How does a small binder hold a surface that is greasy in one place and charged in the next? The site here lies on an anti-sigma factor antagonist from Planctomycetota. One part is a strand rich in aliphatic side chains, which offers exposed backbone as well as nonpolar surface. Beside it are helices bearing acidic residues, an arginine and a few small polar groups. A binder must satisfy the backbone, cover the nonpolar patches and place charge opposite charge, all at once. The binder is a nanobody, numbered sequentially along the chain shown. Everything said here about structures and outcomes is a plausible computed prediction from a structural model, not a measurement.

Target, anti-sigma factor antagonist: MVVLELSGDIDLHRSVDLRSSLLETLGEQPAVTVINMREVGFMDSSGLATLVEAMQLSRRYGGQLKLVGISRRVRSIFEISRLDKIFQIYDNEAEALSG

Starting nanobody, the first incumbent: QVQLVESGGGLVQAGGSLRLSCAASGSISNVLAQGWYRQAPGKQRELVATIFKDGTLQYADSVKGRFTISRDNAKNTVYLQMNSLKPEDTAVYYCRHKLLERGEPQDYWGQGTQVTVSS

Folding the sequences together gives this model.
């Protein structure tokens, strides 16, 4: 199991580098990847697409991808895009580990 | 060629702290990832912590909350602050840099520094 701590705004430019870090992480095929978004203030559609790709890659090798610490603002973006139903979302890392 | 030199290892009692440093020789550009791995006798080398180009931090679950990775780009140095050390943290700690050189990812590893945590 590994924990990624994201911070700042995830826009188109940032999503390129985020994708690279996610691919590096998932290439080691961790059974559980926790993405801590507590310090993420904003995310646009490019960031959402990047997380969807990461979740799909994780599922391909039988792993789980879990999101924690999503602000109300960022969570609304997931809900508007109807992506809240396909991600495992928790309030904190402790809940993600027990769920 | 880039050479990585780890320092700061040693013997410490359980509950204690150590700070590892990884200094890189030469100019570092096109950094993809910088981090720490460790290997205990008879075990496979395992991830400890990584800091990525975009500042994303990665930790193994076993060290999350006790270890903190950071970097000082002006000094070409990556640090690992290790708090609340346990005997199970005993290992050789290796610095790793992944750089993009001429379009190809290249991994560089240091020689390792021994960390021993006594009960």
């Amino acid at each position: 199991m590994v924990v990624l701590e994201l911070s700042g705004d995830i826009d188109l430019h940032r999503s390129v580098d985020l994708r690279s870090s996610l691919l590096e992480t998932l290439g080691e095929q961790p059974a559980v990847t926790v993405i801590n978004m507590r310090e993420v203030g904003f995310m646009d559609s490019s960031g959402l697409a990047t997380l969807v790709e990461a979740m799909q890659l994780s599922r391909r090798y039988g792993g789980q991808l879990k999101l924690v610490g999503i602000s109300r603002r960022v969570r609304s973006i997931f809900e508007i895009s109807r992506l809240d139903k396909i991600f495992q979302i928790y309030d904190n890392e402790a809940e993600a580990l027990s769920g | 060629q880039v050479q990585l030199v780890e320092s700061g290892g040693g013997l410490v009692q359980a509950g204690g702290s150590l700070r590892l440093s990884c200094a890189a020789s030469g100019s570092i550009s096109n950094v993809l990832a910088q981090g720490w791995y460790r290997q205990a006798p008879g075990k496979q080398r395992e991830l400890v912590a990584t800091i990525f180009k975009d500042g994303t931090l990665q930790y193994a679950d076993s060290v999350k909350g006790r270890f903190t990775i950071s970097r000082d780009n002006a000094k070409n140095t990556v640090y690992l602050q290790m708090n609340s050390l346990k005997p199970e943290d005993t290992a050789v700690y290796y610095c790793r840099h992944k750089l993009l050189e001429r379009g190809e990812p290249q991994d560089y590893w240091g020689q390792g520094t021994q960390v021993t945590v006594s009960s």

Consider first the middle of CDR2. What happens when the aliphatic side chain at position 57 is shortened, Leu57→Val?

The substitution is predicted to weaken binding by a large margin, so the incumbent stays. In the incumbent, Leu57 forms a backbone-to-backbone hydrogen bond with the target's Glu5. With Val57, the model no longer settles on a trustworthy placement, so no new contacts can be read. Both side chains are nonpolar and the recorded bond belongs to the backbone, so the contacts do not explain the size of the loss.

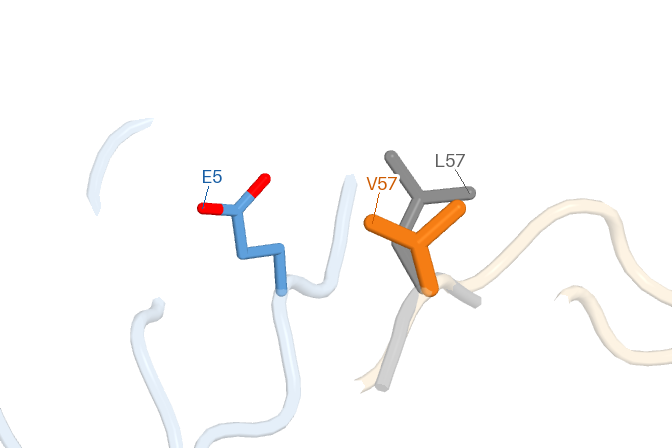
Leu57→Val laid onto the earlier design's pose, with the old side chain gray, the new one orange and the target's Glu5 blue. In every panel, a dashed line is a polar contact in that particular model; the text follows the consensus of the predictions, so the two can differ.

Near the start of CDR2 is an aromatic residue. Does a larger aromatic do better there, Phe52→Trp?

The variant ranks lower than the incumbent, which is retained. Phe52 rests against the target's Ser21 and Glu24, and Trp52 touches the same two residues. Elsewhere, the binder's Thr56 gains a contact with the target's Leu6. Nothing in this list accounts for the decline; the extra bulk of tryptophan may simply be harder to accommodate.

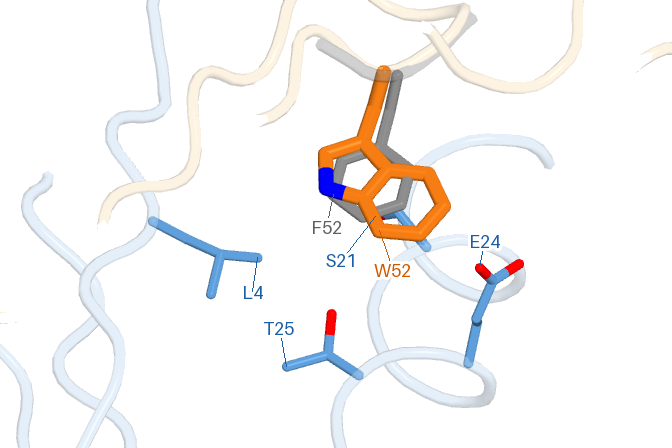
Phe52→Trp, with the target's Leu4, Ser21, Glu24 and Thr25.

In CDR3, position 98 carries a positive charge. Does it matter which basic residue supplies it, Lys98→Arg?

The modelled interface improves, and Arg98 is carried forward in a new incumbent. Lysine and arginine make the same recorded contacts: each lies against the target's Glu24 and forms a salt bridge with it. The contact list therefore does not separate them, though arginine's larger charged group may suit this acidic partner better.

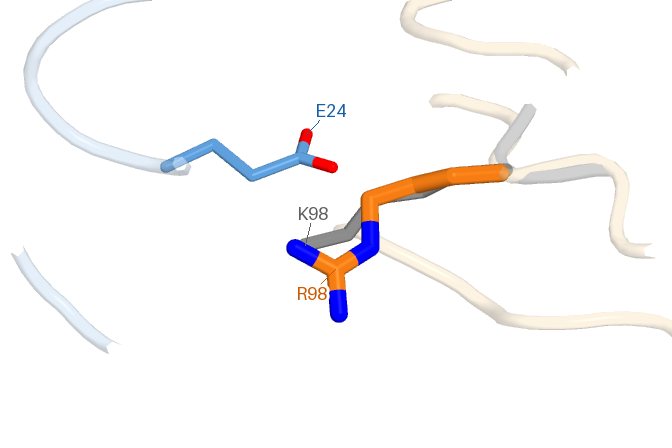
Lys98→Arg, with the target's Glu24.

Return to CDR2, now with Arg98 in place. Can a polar side chain be exchanged for a greasy one of similar size, Gln58→Leu?

This is a far poorer predicted binder, and the incumbent holds. Gln58 touches the target's Leu4 and hydrogen-bonds to its Thr25. Leu58 keeps the Leu4 contact and adds Val2 and Thr25, but it cannot make a side-chain hydrogen bond. The binder's Thr56 also loses its contact with Leu4. The added nonpolar contact probably does not repay the lost polar one.

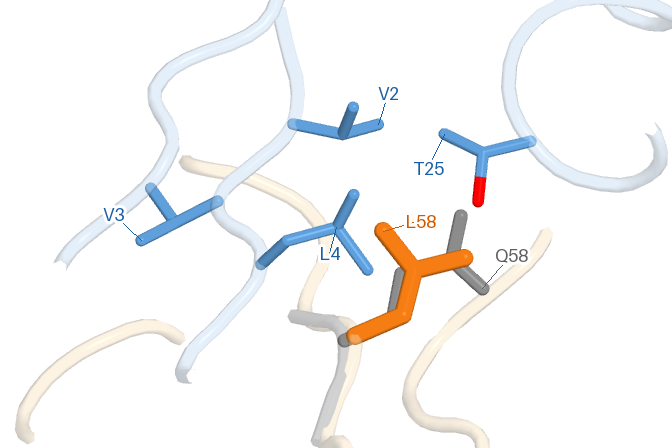
Gln58→Leu, with the target's Val2, Val3, Leu4 and Thr25.

Two positions earlier is a threonine. Is its methyl group worth anything, Thr56→Ser?

The incumbent keeps its place, because the modelled interface deteriorates with serine. Thr56 sits against the target's Leu4. Ser56 has only marginal contact with Leu4, Glu5, Leu6 and Ser21. Around it, the binder's Phe52 picks up Leu4 while Gln58 loses it. Serine lacks threonine's methyl group, so weaker nonpolar contact is a reasonable inference for the decline.

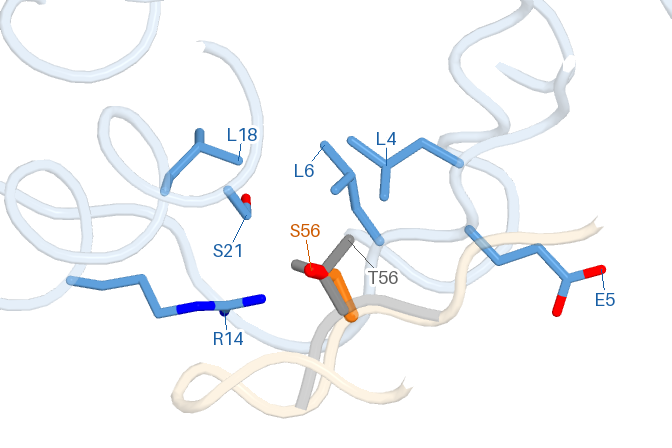
Thr56→Ser, with the target's Leu4, Glu5, Leu6, Arg14, Leu18 and Ser21.

Position 53, also in CDR2, holds a lysine. Could an aromatic residue serve instead, Lys53→Tyr?

The variant ranks far lower, and the substitution is not kept. In the incumbent, Lys53 lies against the target's Asp17 and forms a salt bridge with it. For Tyr53 the model offers no placement reliable enough to interpret. Tyrosine is neutral, so the likely problem is that Asp17 loses its positive partner.

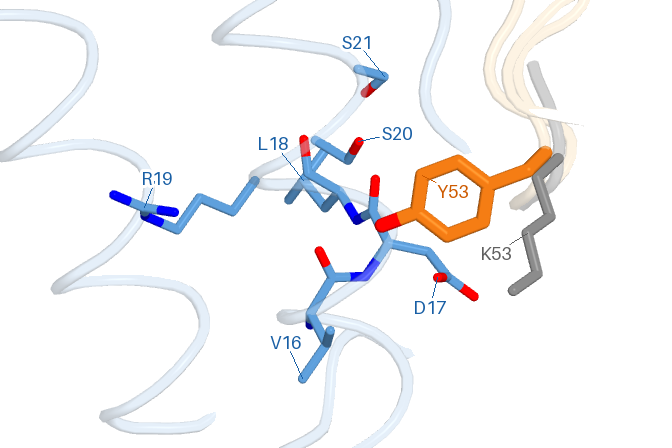
Lys53→Tyr laid onto the earlier design's pose, with the target's Val16, Asp17, Leu18, Arg19, Ser20 and Ser21.

At the end of CDR2, what does a tyrosine offer that a branched aliphatic residue does not, Tyr59→Ile?

Isoleucine is predicted to weaken binding, so Tyr59 remains. Both residues hold the backbone-to-backbone hydrogen bond with the target's Val3, but only tyrosine also rests against Glu5. Nearby, the binder's Gln58 gains Val2, Lys64 exchanges contact with Glu5 for contact with Glu93, and Asp61 loses its backbone bond to Met1. The loss of the larger aromatic side chain, and its contact with Glu5, may contribute.

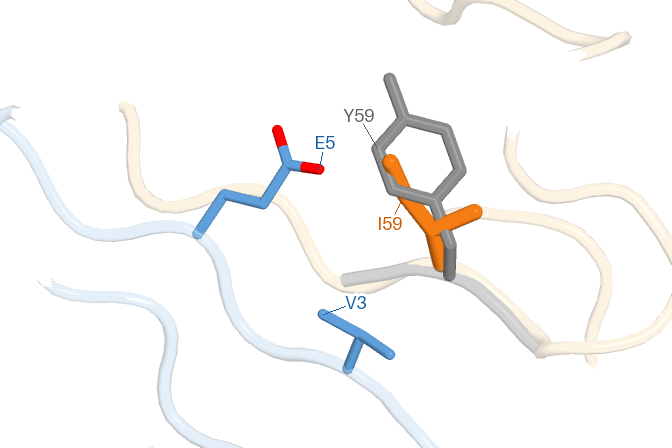
Tyr59→Ile, with the target's Val3 and Glu5.

In CDR3, position 96 is an arginine. Can tyrosine, large but uncharged, stand in for it, Arg96→Tyr?

The modelled interface deteriorates sharply, and the incumbent is unchanged. Arg96 forms a salt bridge with the target's Glu24. With Tyr96, the predicted arrangement is too uncertain to yield contacts. The simplest inference is that a neutral residue cannot replace the positive charge facing Glu24.

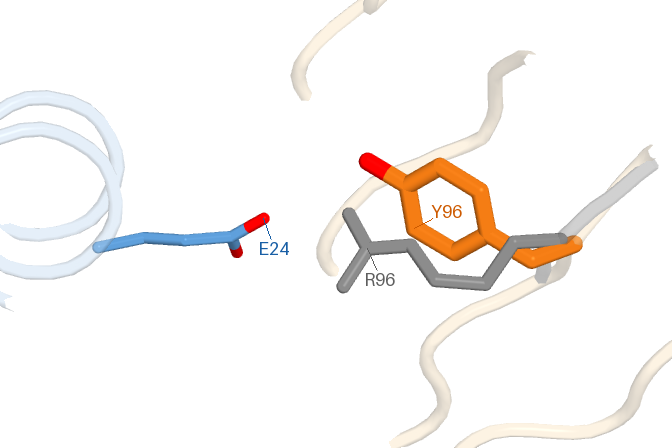
Arg96→Tyr laid onto the earlier design's pose, with the target's Glu24.

What if the same position is made purely aliphatic, Arg96→Leu?

This too is a far poorer predicted binder than the incumbent, which stands. The salt bridge between Arg96 and the target's Glu24 is again what is at stake, and again the model gives no dependable pose for the variant. Leucine has neither charge nor polarity to offer an acidic partner, which probably counts against it.

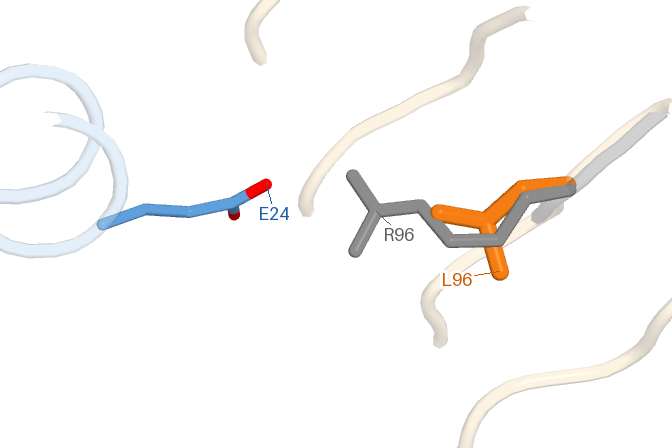
Arg96→Leu laid onto the earlier design's pose, with the target's Glu24.

Back at position 52, suppose the aromatic residue gives way to a charged one, Phe52→Lys. Does the trade pay?

It comes out about even: the variant ranks level with the incumbent, and Phe52 is retained. Phe52 touches the target's Ser21 and Glu24. Lys52 still touches Ser21, forms a salt bridge with Glu24 and hydrogen-bonds to Thr25. Elsewhere, the binder's Tyr37 gains a hydrogen bond to Glu28, while Asp54 gains contact with Leu18 and a hydrogen bond from its own backbone to Ser21. The new polar contacts may roughly offset the loss of aromatic surface.

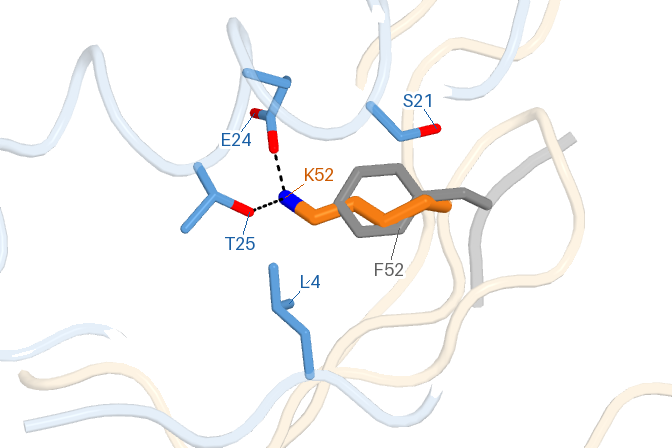
Phe52→Lys, with the target's Leu4, Ser21, Glu24 and Thr25.

Would a differently branched aliphatic residue suit position 59, Tyr59→Leu?

The substitution yields a poorer predicted binder and is not adopted. Leu59, like Tyr59, keeps the backbone-to-backbone hydrogen bond with the target's Val3, but loses the contact with Glu5. The binder's Lys64 again touches Glu93 rather than Glu5. As with isoleucine, an aliphatic side chain seems an incomplete substitute for the aromatic one.

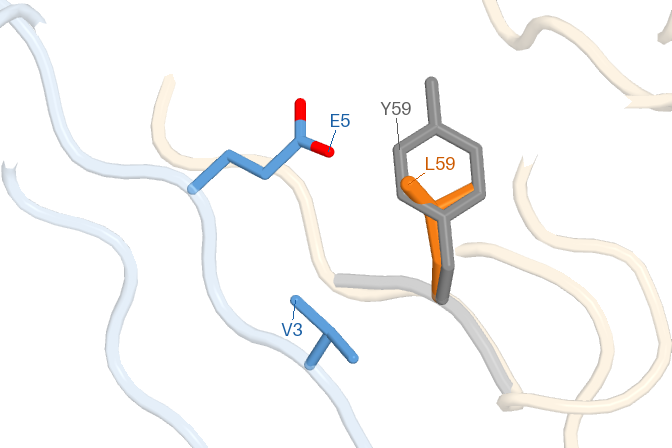
Tyr59→Leu, with the target's Val3 and Glu5.

If position 96 need only be polar, a small amide might do. Does it, Arg96→Asn?

The variant falls far below the incumbent in rank, and Arg96 stays. The arginine's salt bridge with the target's Glu24 has no equivalent available to neutral asparagine. The model also fails to place this variant reliably, so its actual contacts remain unknown. Polarity without positive charge appears insufficient here.

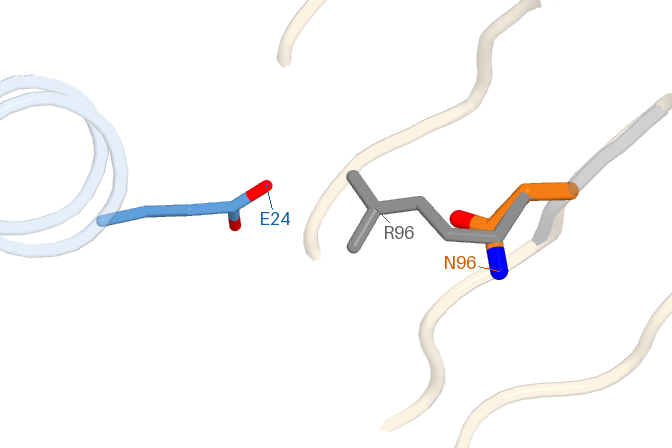
Arg96→Asn laid onto the earlier design's pose, with the target's Glu24.

Position 58 lies beside nonpolar target residues. Can a large aromatic side chain exploit them, Gln58→Trp?

Binding is predicted to weaken greatly, and the incumbent is kept. Gln58 combines contact with the target's Leu4 and a hydrogen bond to Thr25. Trp58 leaves the model without a pose worth reading in detail. Tryptophan is much bulkier and mostly nonpolar, so it is plausibly a poor match for a place where glutamine fits.

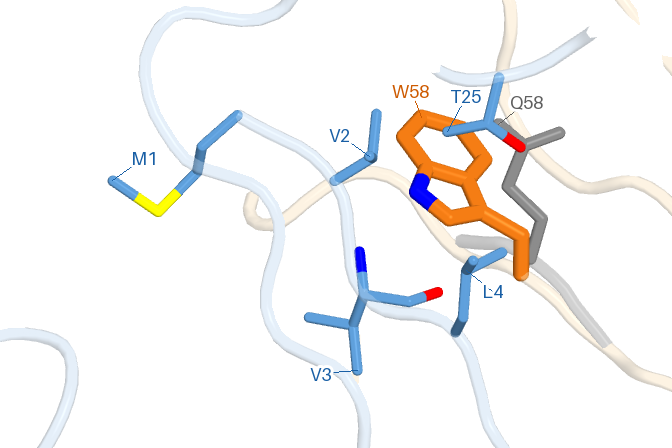
Gln58→Trp laid onto the earlier design's pose, with the target's Met1, Val2, Val3, Leu4 and Thr25.

Might a flexible, unbranched nonpolar chain be tolerated better, Gln58→Met?

The modelled interface is much worse than the incumbent's, so glutamine remains. The contacts at risk are the same, Leu4 and the hydrogen bond to Thr25, and the variant's own pose is too uncertain to show what replaces them. Methionine is close to glutamine in length but lacks its amide, which suggests that length alone is not enough.

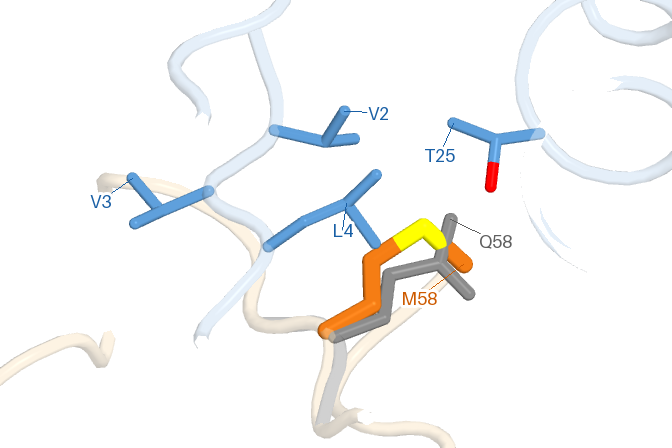
Gln58→Met, with the target's Val2, Val3, Leu4 and Thr25.

In CDR1, position 33 is a small nonpolar residue. What does adding a hydroxyl do, Ala33→Ser?

Serine ranks higher, and the new incumbent carries Ser33 together with Arg98. Ala33 makes only slight contact with the target's Glu24, whereas Ser33 hydrogen-bonds to it. The gain plausibly comes from giving the acidic side chain a polar partner at little cost in size.

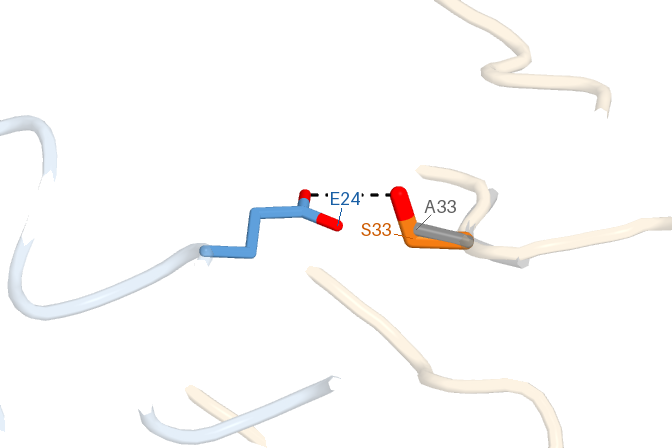
Ala33→Ser, with the target's Glu24.

With Ser33 in place, does position 58 respond differently to leucine, Gln58→Leu?

It does not: this is again a far poorer predicted binder, and the incumbent stands. Here Gln58 touches the target's Leu4, with no hydrogen bond to Thr25 recorded. Leu58 touches Leu23 instead, a different part of the surface. The lost hydrogen bond therefore cannot be the whole explanation, although a preference for a polar side chain still fits.

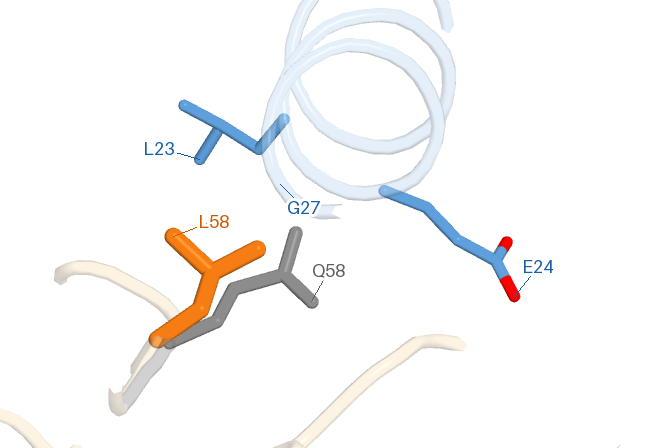
Gln58→Leu, with the old binder laid onto the new pose and the target's Leu23, Glu24 and Gly27.

The best design overall therefore carries Lys98→Arg and Ala33→Ser, and it is predicted to be a far better binder than the starting nanobody: QVQLVESGGGLVQAGGSLRLSCAASGSISNVLSQGWYRQAPGKQRELVATIFKDGTLQYADSVKGRFTISRDNAKNTVYLQMNSLKPEDTAVYYCRHRLLERGEPQDYWGQGTQVTVSS

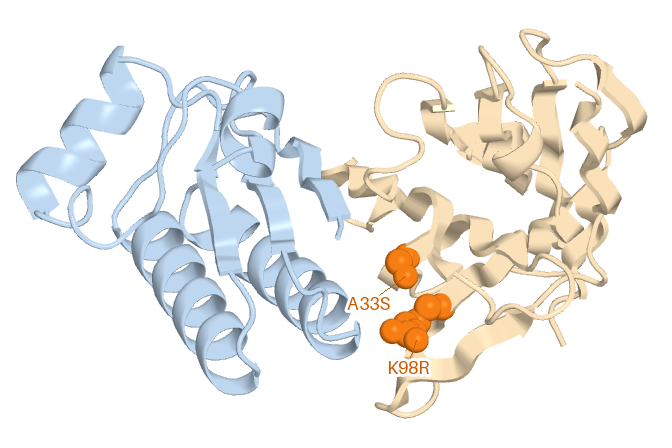
The whole final complex, with the target pale blue, the binder pale orange and the side chains that differ from the start as orange spheres.

What, then, does this target want from a binder? The predictions favor positive charge opposite its acidic helical residues. Arg96 and Arg98 both pair with Glu24, and Lys53 pairs with Asp17. At position 96, tyrosine, leucine and asparagine all fare far worse, so neutral replacements are best avoided; at 53, tyrosine does too. At 98, arginine is preferred to lysine. At 33, a small hydroxyl side chain that can reach Glu24 is favored over alanine.

Along the strand, CDR2 makes backbone hydrogen bonds through Leu57 and Tyr59. Position 57 favors leucine over valine, for reasons the contacts leave open, and position 59 favors an aromatic over isoleucine or leucine. Position 56 wants threonine's methyl group rather than bare serine. Position 58 favors glutamine, and leucine, methionine and tryptophan are all to be avoided despite the nonpolar neighbors. Position 52 is more permissive: phenylalanine and lysine come out about level, while tryptophan is worse.

Asp54, which pairs with Arg14, Asp61, which bonds to Met1 through its backbone, and Lys64, which pairs with Glu5 and Glu93, also contribute contacts. No substitution tests them, so keeping them is a sensible default, not a demonstrated need.